# Swapping side chains in a nanobody against a DUF6438 protein

The target is a DUF6438 domain-containing protein from Cyanophyceae.

Target sequence: MNKEFPKIRKLVLSRGMCFGSCPVYDVTVFEDGSVEWLGEDFVEVVGFASWSIPISRIIEIEKALNHASFQALNDSYSEYGMTCQASCDLQVEYQDGFVKSVHHYHGDFSAPEALRRLENKLDKLIETAFYIGRNSDKEL

Starting nanobody, numbered sequentially: QVQLVESGGGLVQAGGSLRLSCAASGFDEDDDSMYWYRQAPGKEREWVAAIIYEINLMEYADSVKGRFTISRDNAKNTVYLQMNSLKPEDTAVYYCYVLEDDVYWGQGTQVTVSA

Backbone model:
Amino acid sequence: MNKEFPKIRKLVLSRGMCFGSCPVYDVTVFEDGSVEWLGEDFVEVVGFASWSIPISRIIEIEKALNHASFQALNDSYSEYGMTCQASCDLQVEYQDGFVKSVHHYHGDFSAPEALRRLENKLDKLIETAFYIGRNSDKEL
Amino acid sequence: QVQLVESGGGLVQAGGSLRLSCAASGFDEDDDSMYWYRQAPGKEREWVAAIIYEINLMEYADSVKGRFTISRDNAKNTVYLQMNSLKPEDTAVYYCYVLEDDVYWGQGTQVTVSA
Repeated sequence: MNKEFPKIRKLVLSRGMCFGSCPVYDVTVFEDGSVEWLGEDFVEVVGFASWSIPISRIIEIEKALNHASFQALNDSYSEYGMTCQASCDLQVEYQDGFVKSVHHYHGDFSAPEALRRLENKLDKLIETAFYIGRNSDKEL
Repeated sequence: QVQLVESGGGLVQAGGSLRLSCAASGFDEDDDSMYWYRQAPGKEREWVAAIIYEINLMEYADSVKGRFTISRDNAKNTVYLQMNSLKPEDTAVYYCYVLEDDVYWGQGTQVTVSA
């Protein structure tokens, strides 16, 4: 019962433009459960916002990262397989000082499917649905 | 297919107790975390309590600390919310909630606390 996952200090999830109406935003989560949002385009909340999530949710984020083997992923998946797709950037600073960044172009078919699932699960864990708005129910 | 069924709601006088249950099915296993939320009329849904089973962590919103206790049975399929010292402000529909690949909510159970 003493299962421990690598502890995060800060996580940044960034979603960029696509051809179409993909949500564009940055969201930052800190180890204390505070969340900072910057909405740019195709989101319900444009501009800055902040909220808090329970510490249990931070632990779930740590678990999700470990389950996806996030630290072992490539730093970039940016080969073309399909054009005009969005990118998702995920940066995690761990409490031991290690920093892992993954750039994920969604048109790169070589990227692990688990990475896309991780990105979408992180939105749910961070509770971005209200801020994204109408597209929050869809996989991004 | 994840399904969540809440039960145990009802009408109780202030200072009384209720025990809510959430029966869960369709999960893939041992990593289940479960949350209780509530929604009072005209208000946004708010978090109440959480349990992360695999590390035996229980967490509570400040408004319910010391009065509510979340627990899980040995079969790992049912989570409880023991609500003591109930106040009229606790009146709400209570929902259990699980996050797997998606968000799953139960149908809700009404708790009404009369003065």

All structures and changes in binding here come from computation, not experiment.

## 1. S33N/Y53W/Y97S

Binder S33 hydrogen-bonds to target E60, binder Y97 grazes target R57 and K124, and binder Y53 has no steady partner. What does S33N/Y53W/Y97S do?

Prediction: The modelled interaction gets weaker, and the starting design remains the running best. The mutant cannot be placed reliably on the target. Asparagine may fit poorly where the smaller serine bonded, but no swap is isolated.

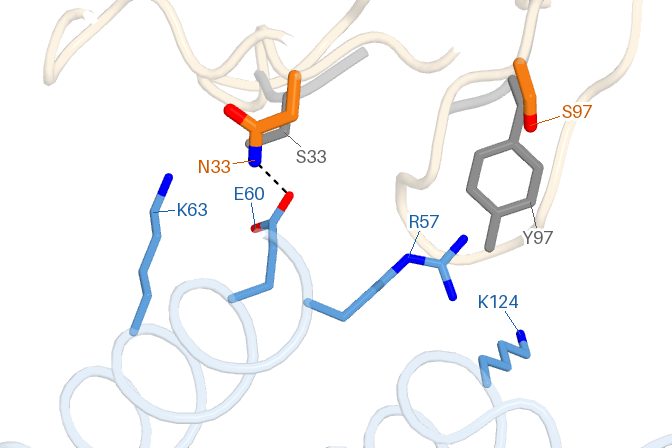
S33N/Y97S near target R57, E60, K63 and K124, with old side chains gray, new ones orange and target residues blue. Only one of the repeated predictions is pictured each time, with dashes for its possible hydrogen bonds; the discussion ignores those that don't recur across predictions.

## 2. D102F

In the binder's CDR3 loop, D102 forms a salt bridge with target K124. How does an aromatic ring fare there?

Prediction: D102F is inferior by the score and is dropped. Its placement is uncertain, though phenylalanine's inability to pair with lysine's charge is a plausible cause.

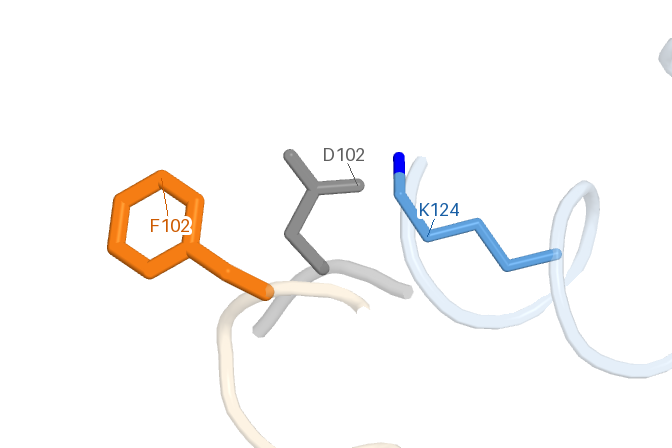
D102F beside target K124.

## 3. L57V

Binder L57, in CDR2, rests against target S56. What if it shrinks to valine?

Prediction: Predicted binding is weaker, so leucine stays. No dependable complex emerges, but valine may be too short to reach the target helix.

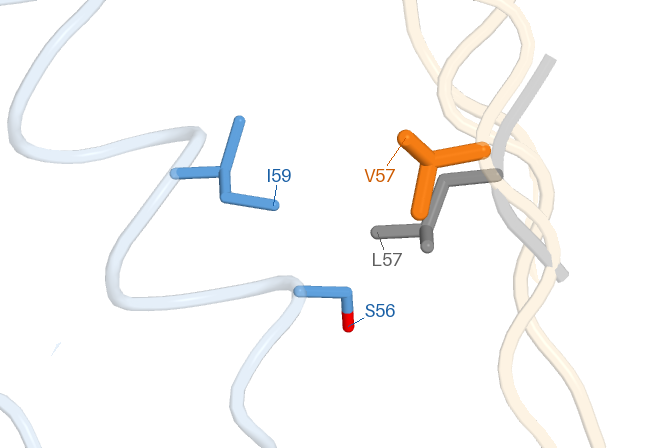
L57V with target S56 and I59.

## 4. Y35K/N56L/D101Q

Binder Y35 lies against target R57, binder D101 brushes target K124, and binder N56 makes no consistent contact. What follows from Y35K/N56L/D101Q?

Prediction: This mutant is inferior to the running best by the score, with no clear binding position. Lysine might repel the positive target R57, although the other swaps could contribute.

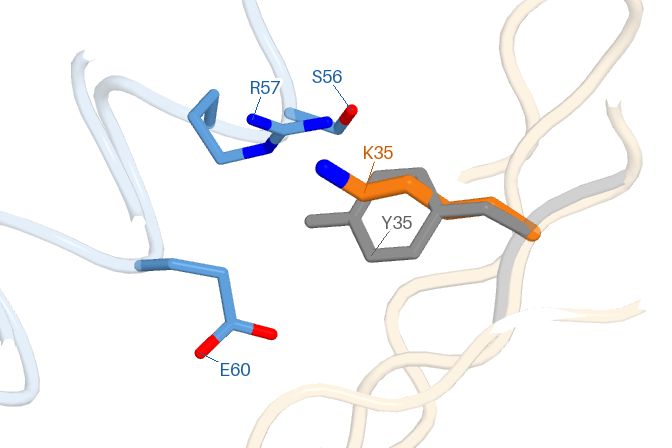
Y35K, overlaid on the earlier design's pose, near target S56, R57 and E60.

## 5. Y35F/N56L/E59K

Binder E59 touches target P54 and I55 and hydrogen-bonds to the target's I55 and S56 backbone and S56 side chain. What if it becomes lysine, while binder Y35, beside target R57, loses its hydroxyl and unpartnered binder N56 becomes leucine?

Prediction: The modelled interaction weakens, and its geometry is unresolved. Exposed backbone NH groups at the start of a helix suit glutamate, so the charge reversal is one suspect.

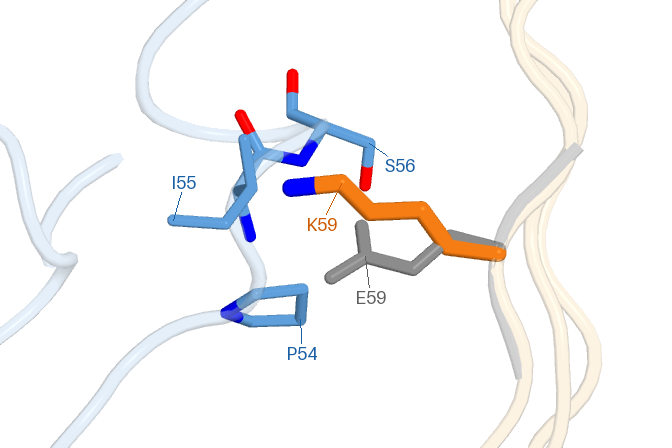
E59K, overlaid on the earlier design's pose, near target P54, I55 and S56.

## 6. Y35L

What happens when the only swap puts leucine in place of binder Y35, the ring against target R57?

Prediction: Y35L is inferior by the score, and tyrosine stays. The new contacts cannot be trusted, but a flat ring with a hydroxyl probably suits this charged patch better than leucine.

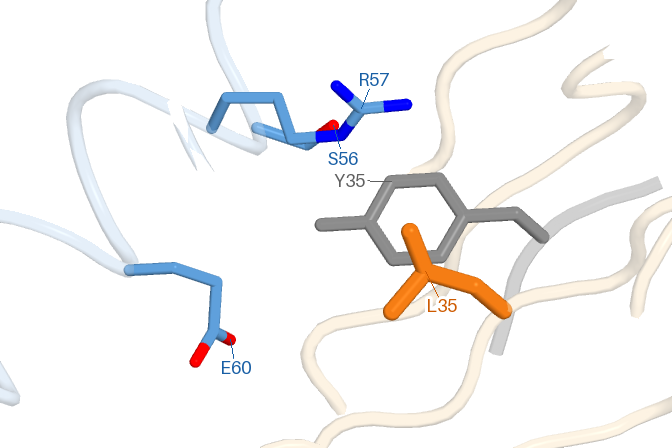
Y35L among target S56, R57 and E60.

## 7. I52V/E59R/D101I

Binder I52 contacts target S56 and I59, binder E59 bonds to the start of that helix, and binder D101 skims target K124. How does I52V/E59R/D101I compare?

Prediction: Binding is predicted to be weaker, with no reliable docking. Arginine, like lysine, cannot accept glutamate's hydrogen bonds, though neither is tested alone.

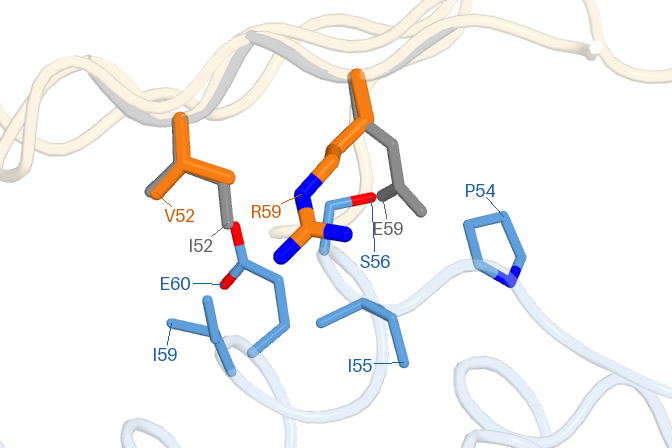
I52V/E59R, overlaid on the earlier design's pose, near target P54, I55, S56, I59 and E60.

## 8. L99I

Binder L99, in CDR3, sits against target K121, K124 and L125 on another helix. What does its isomer isoleucine do?

Prediction: Predicted binding is much stronger, and L99I becomes the running best. I99 keeps target K124 and L125 and trades K121 for R57. Elsewhere, binder D32 gains a salt bridge to target K63, and binder Y35 touches and hydrogen-bonds to target E60, while binder D102 loses its bridge. Branching nearer the backbone may let the nanobody settle better across both helices.

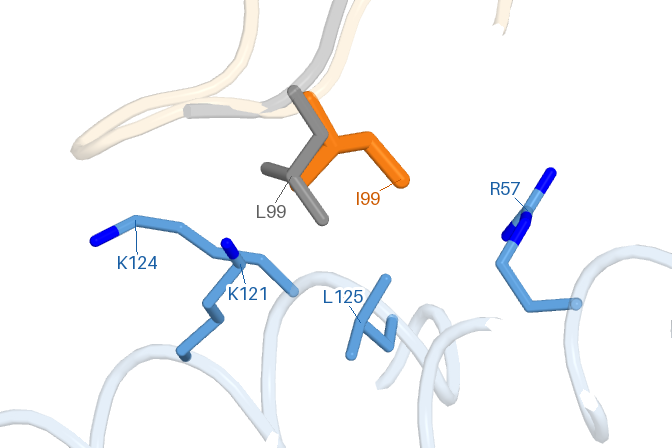
L99I among target R57, K121, K124 and L125.

## 9. D32Q

Binder D32, in CDR1, now pairs with target K63. What is the effect of neutral glutamine?

Prediction: The modelled interaction gets much weaker, so aspartate stays. Q32 finds no steady partner, binder Y35 loses target E60, and binder L57 loses target S56, although binder D102 regains its bridge. The charge pair at position 32 appears to anchor neighboring contacts.

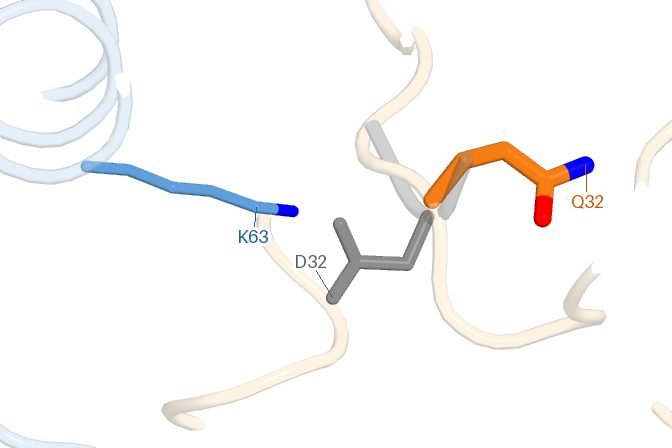
D32Q beside target K63.

## 10. N56D

Binder N56 has no lasting contact with the target. Does giving it a negative charge matter?

Prediction: Predicted binding is essentially unchanged, and the swap is not kept. Aspartate also lacks a partner, which probably explains the tie.

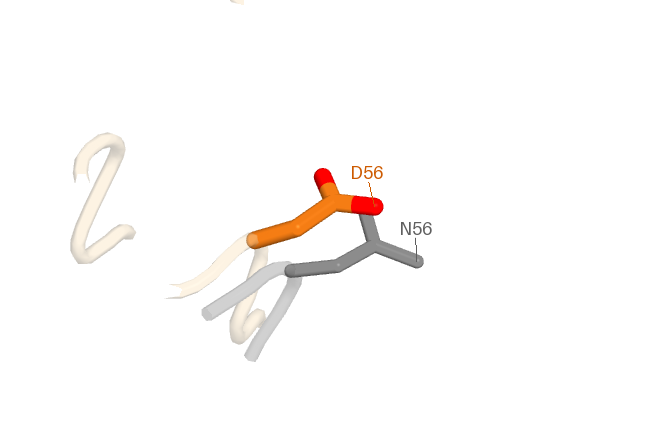
N56D, with no target residue near enough to draw.

## 11. Y35W/A50V/L57I

Binder Y35 touches and hydrogen-bonds to target R57 and E60. Binder A50 grazes target S56, and binder L57 meets target S56 and I59. What comes of Y35W/A50V/L57I?

Prediction: By the score this mutant is far inferior, and it is discarded. With no trustworthy complex, one can only suggest that tryptophan and valine crowd the helix, or that tyrosine's hydroxyl is missed.

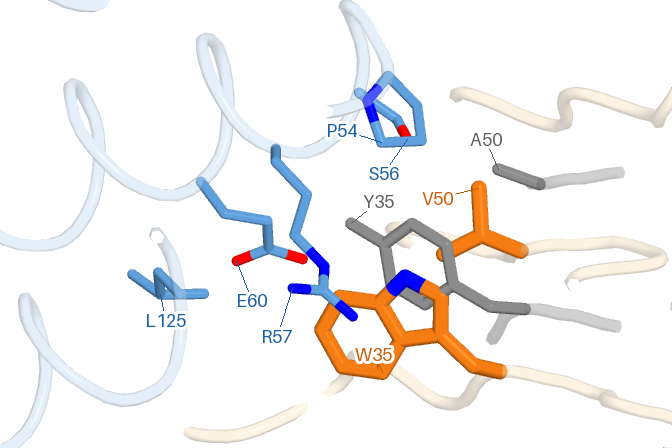
Y35W/A50V near target P54, S56, R57, E60 and L125.

## 12. I55V

Binder I55 leans on target I59. What if it is trimmed to valine?

Prediction: The modelled interaction gets stronger, and I55V joins L99I in the running best. V55 touches target K3 as well as I59. Binder E54 gains a backbone-to-backbone hydrogen bond with target K3, and binder Y35 reaches target S56. The smaller side chain may make room for the target's N-terminal tail.

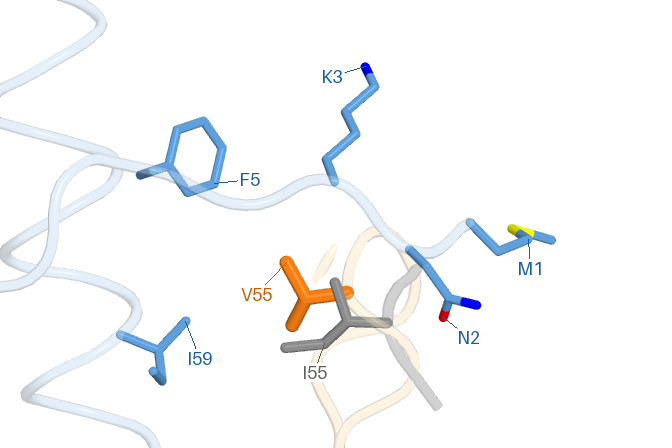
I55V with target M1, N2, K3, F5 and I59.

## 13. Y53A/N56D/M58T

Target M1 now brushes binder Y53 and shares a backbone hydrogen bond with binder N56, while binder M58 has no regular partner. How does Y53A/N56D/M58T fare?

Prediction: Weaker predicted binding rules it out. Of the new residues, only D56 even grazes the target, at N2. Binder Y35 loses target S56, binder V55 loses target I59, and binder E54 loses its backbone bond to target K3. Together the swaps may reshape CDR2.

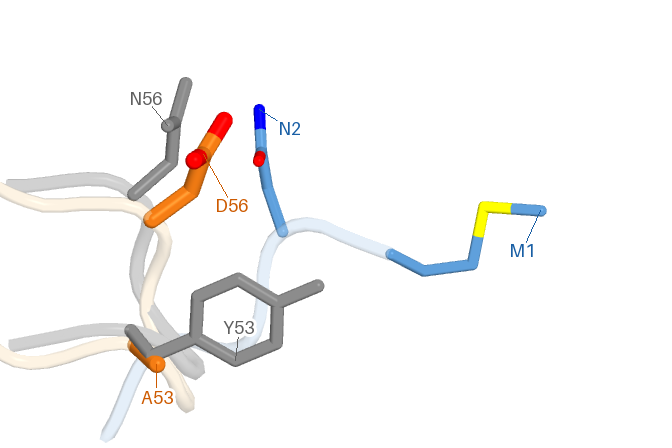
Y53A/N56D near target M1 and N2.

## 14. E29F

Binder E29, in CDR1, makes no steady target contact. What does phenylalanine do here?

Prediction: Predicted binding is far weaker, and glutamate stays. F29 has no partner either. Binder Y35 loses target S56 and E60, while binder S33 gains packing against that glutamate. Direct contacts do not explain the drop, which may reflect a shift in CDR1.

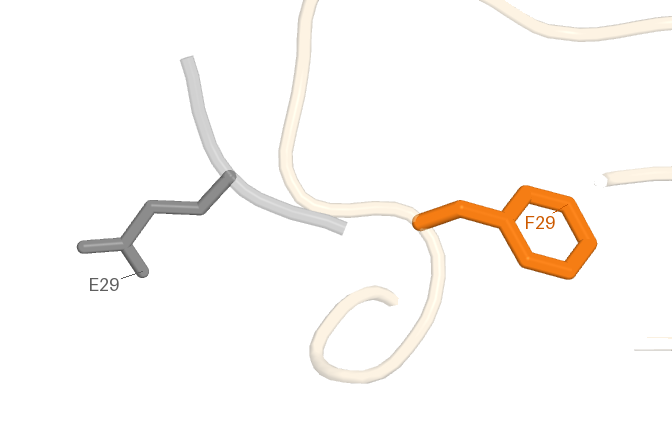
E29F, with the old binder overlaid on the new pose and no target residue near enough to draw.

## 15. N56D

With the backbone of binder N56 now bonded to target M1, what does N56D do alone?

Prediction: The mutant is about level by the score and is not adopted. D56 has no steady contact, and the links from binder E54's backbone to target K3 and from binder V55 to target I59 disappear. These contacts seem dispensable, which points toward Y53A or M58T in mutant 13.

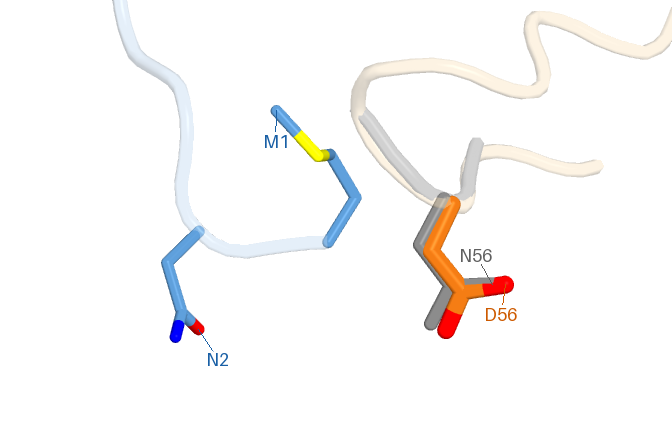
N56D near target M1 and N2.

## 16. D31L/L57Y/V103E

Binder L57 rests on target S56 and binder V103 on target K124, while binder D31 has no stable partner. What does D31L/L57Y/V103E bring?

Prediction: It is superior by the score and becomes the running best. Y57 spans target I55, S56 and I59, E103 still touches target K124, and L31 stays unpartnered. Binder E54 gains target F5, and binder D101 a backbone hydrogen bond to target K124. Binder Y35 loses its hydrogen bond to target R57, and binder V55 leaves target I59. Tyrosine's broader cover of the helix may help, as may glutamate near lysine, but the credit cannot be divided.

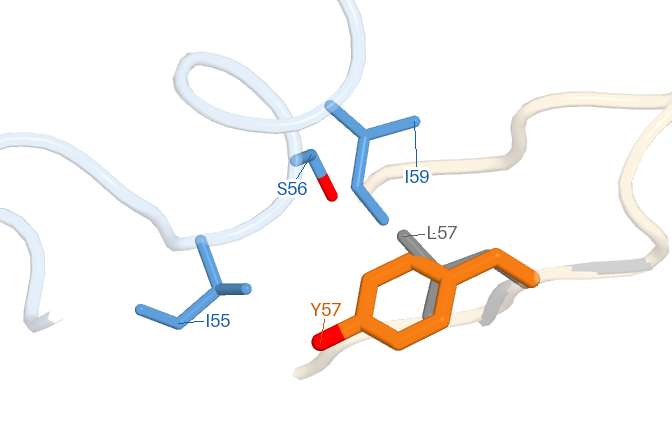
L57Y against target I55, S56 and I59.

## What does this target want from a binder?

The best design carries D31L/I55V/L57Y/L99I/V103E, and its predicted binding is far stronger than the starting nanobody's.

Final sequence: QVQLVESGGGLVQAGGSLRLSCAASGFDEDLDSMYWYRQAPGKEREWVAAIIYEVNYMEYADSVKGRFTISRDNAKNTVYLQMNSLKPEDTAVYYCYVIEDDEYWGQGTQVTVSA

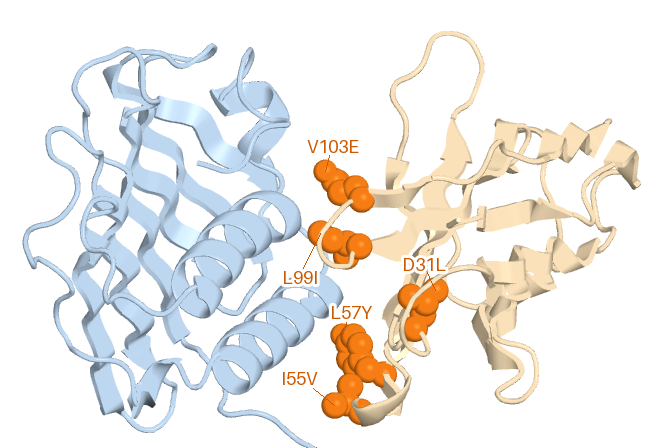
The final complex, with the target pale blue, the binder pale orange and changed side chains as orange spheres.

The predictions favor acidic residues around the target helix that begins at I55: binder E59 at its exposed backbone, and binder D32 and E54 at target K63. Along that helix they favor binder S33 and Y35 as hydroxyl partners for target E60, with binder I52 and probably a broad ring at binder position 57 for packing. Framework Y37 and W47 meet target R57 and P54 but are untested.

Shape matters too. The models prefer isoleucine at binder position 99, against target K124 and L125, and compact valine at binder position 55, beside the target's tail. They disfavor replacing binder Y35, shortening binder residue 57, and the acid-removing swaps D32Q, D102F and E29F, even though the last lies outside the direct contacts. Positive charge at binder position 59 also looks unfavorable, on the evidence of combined swaps only.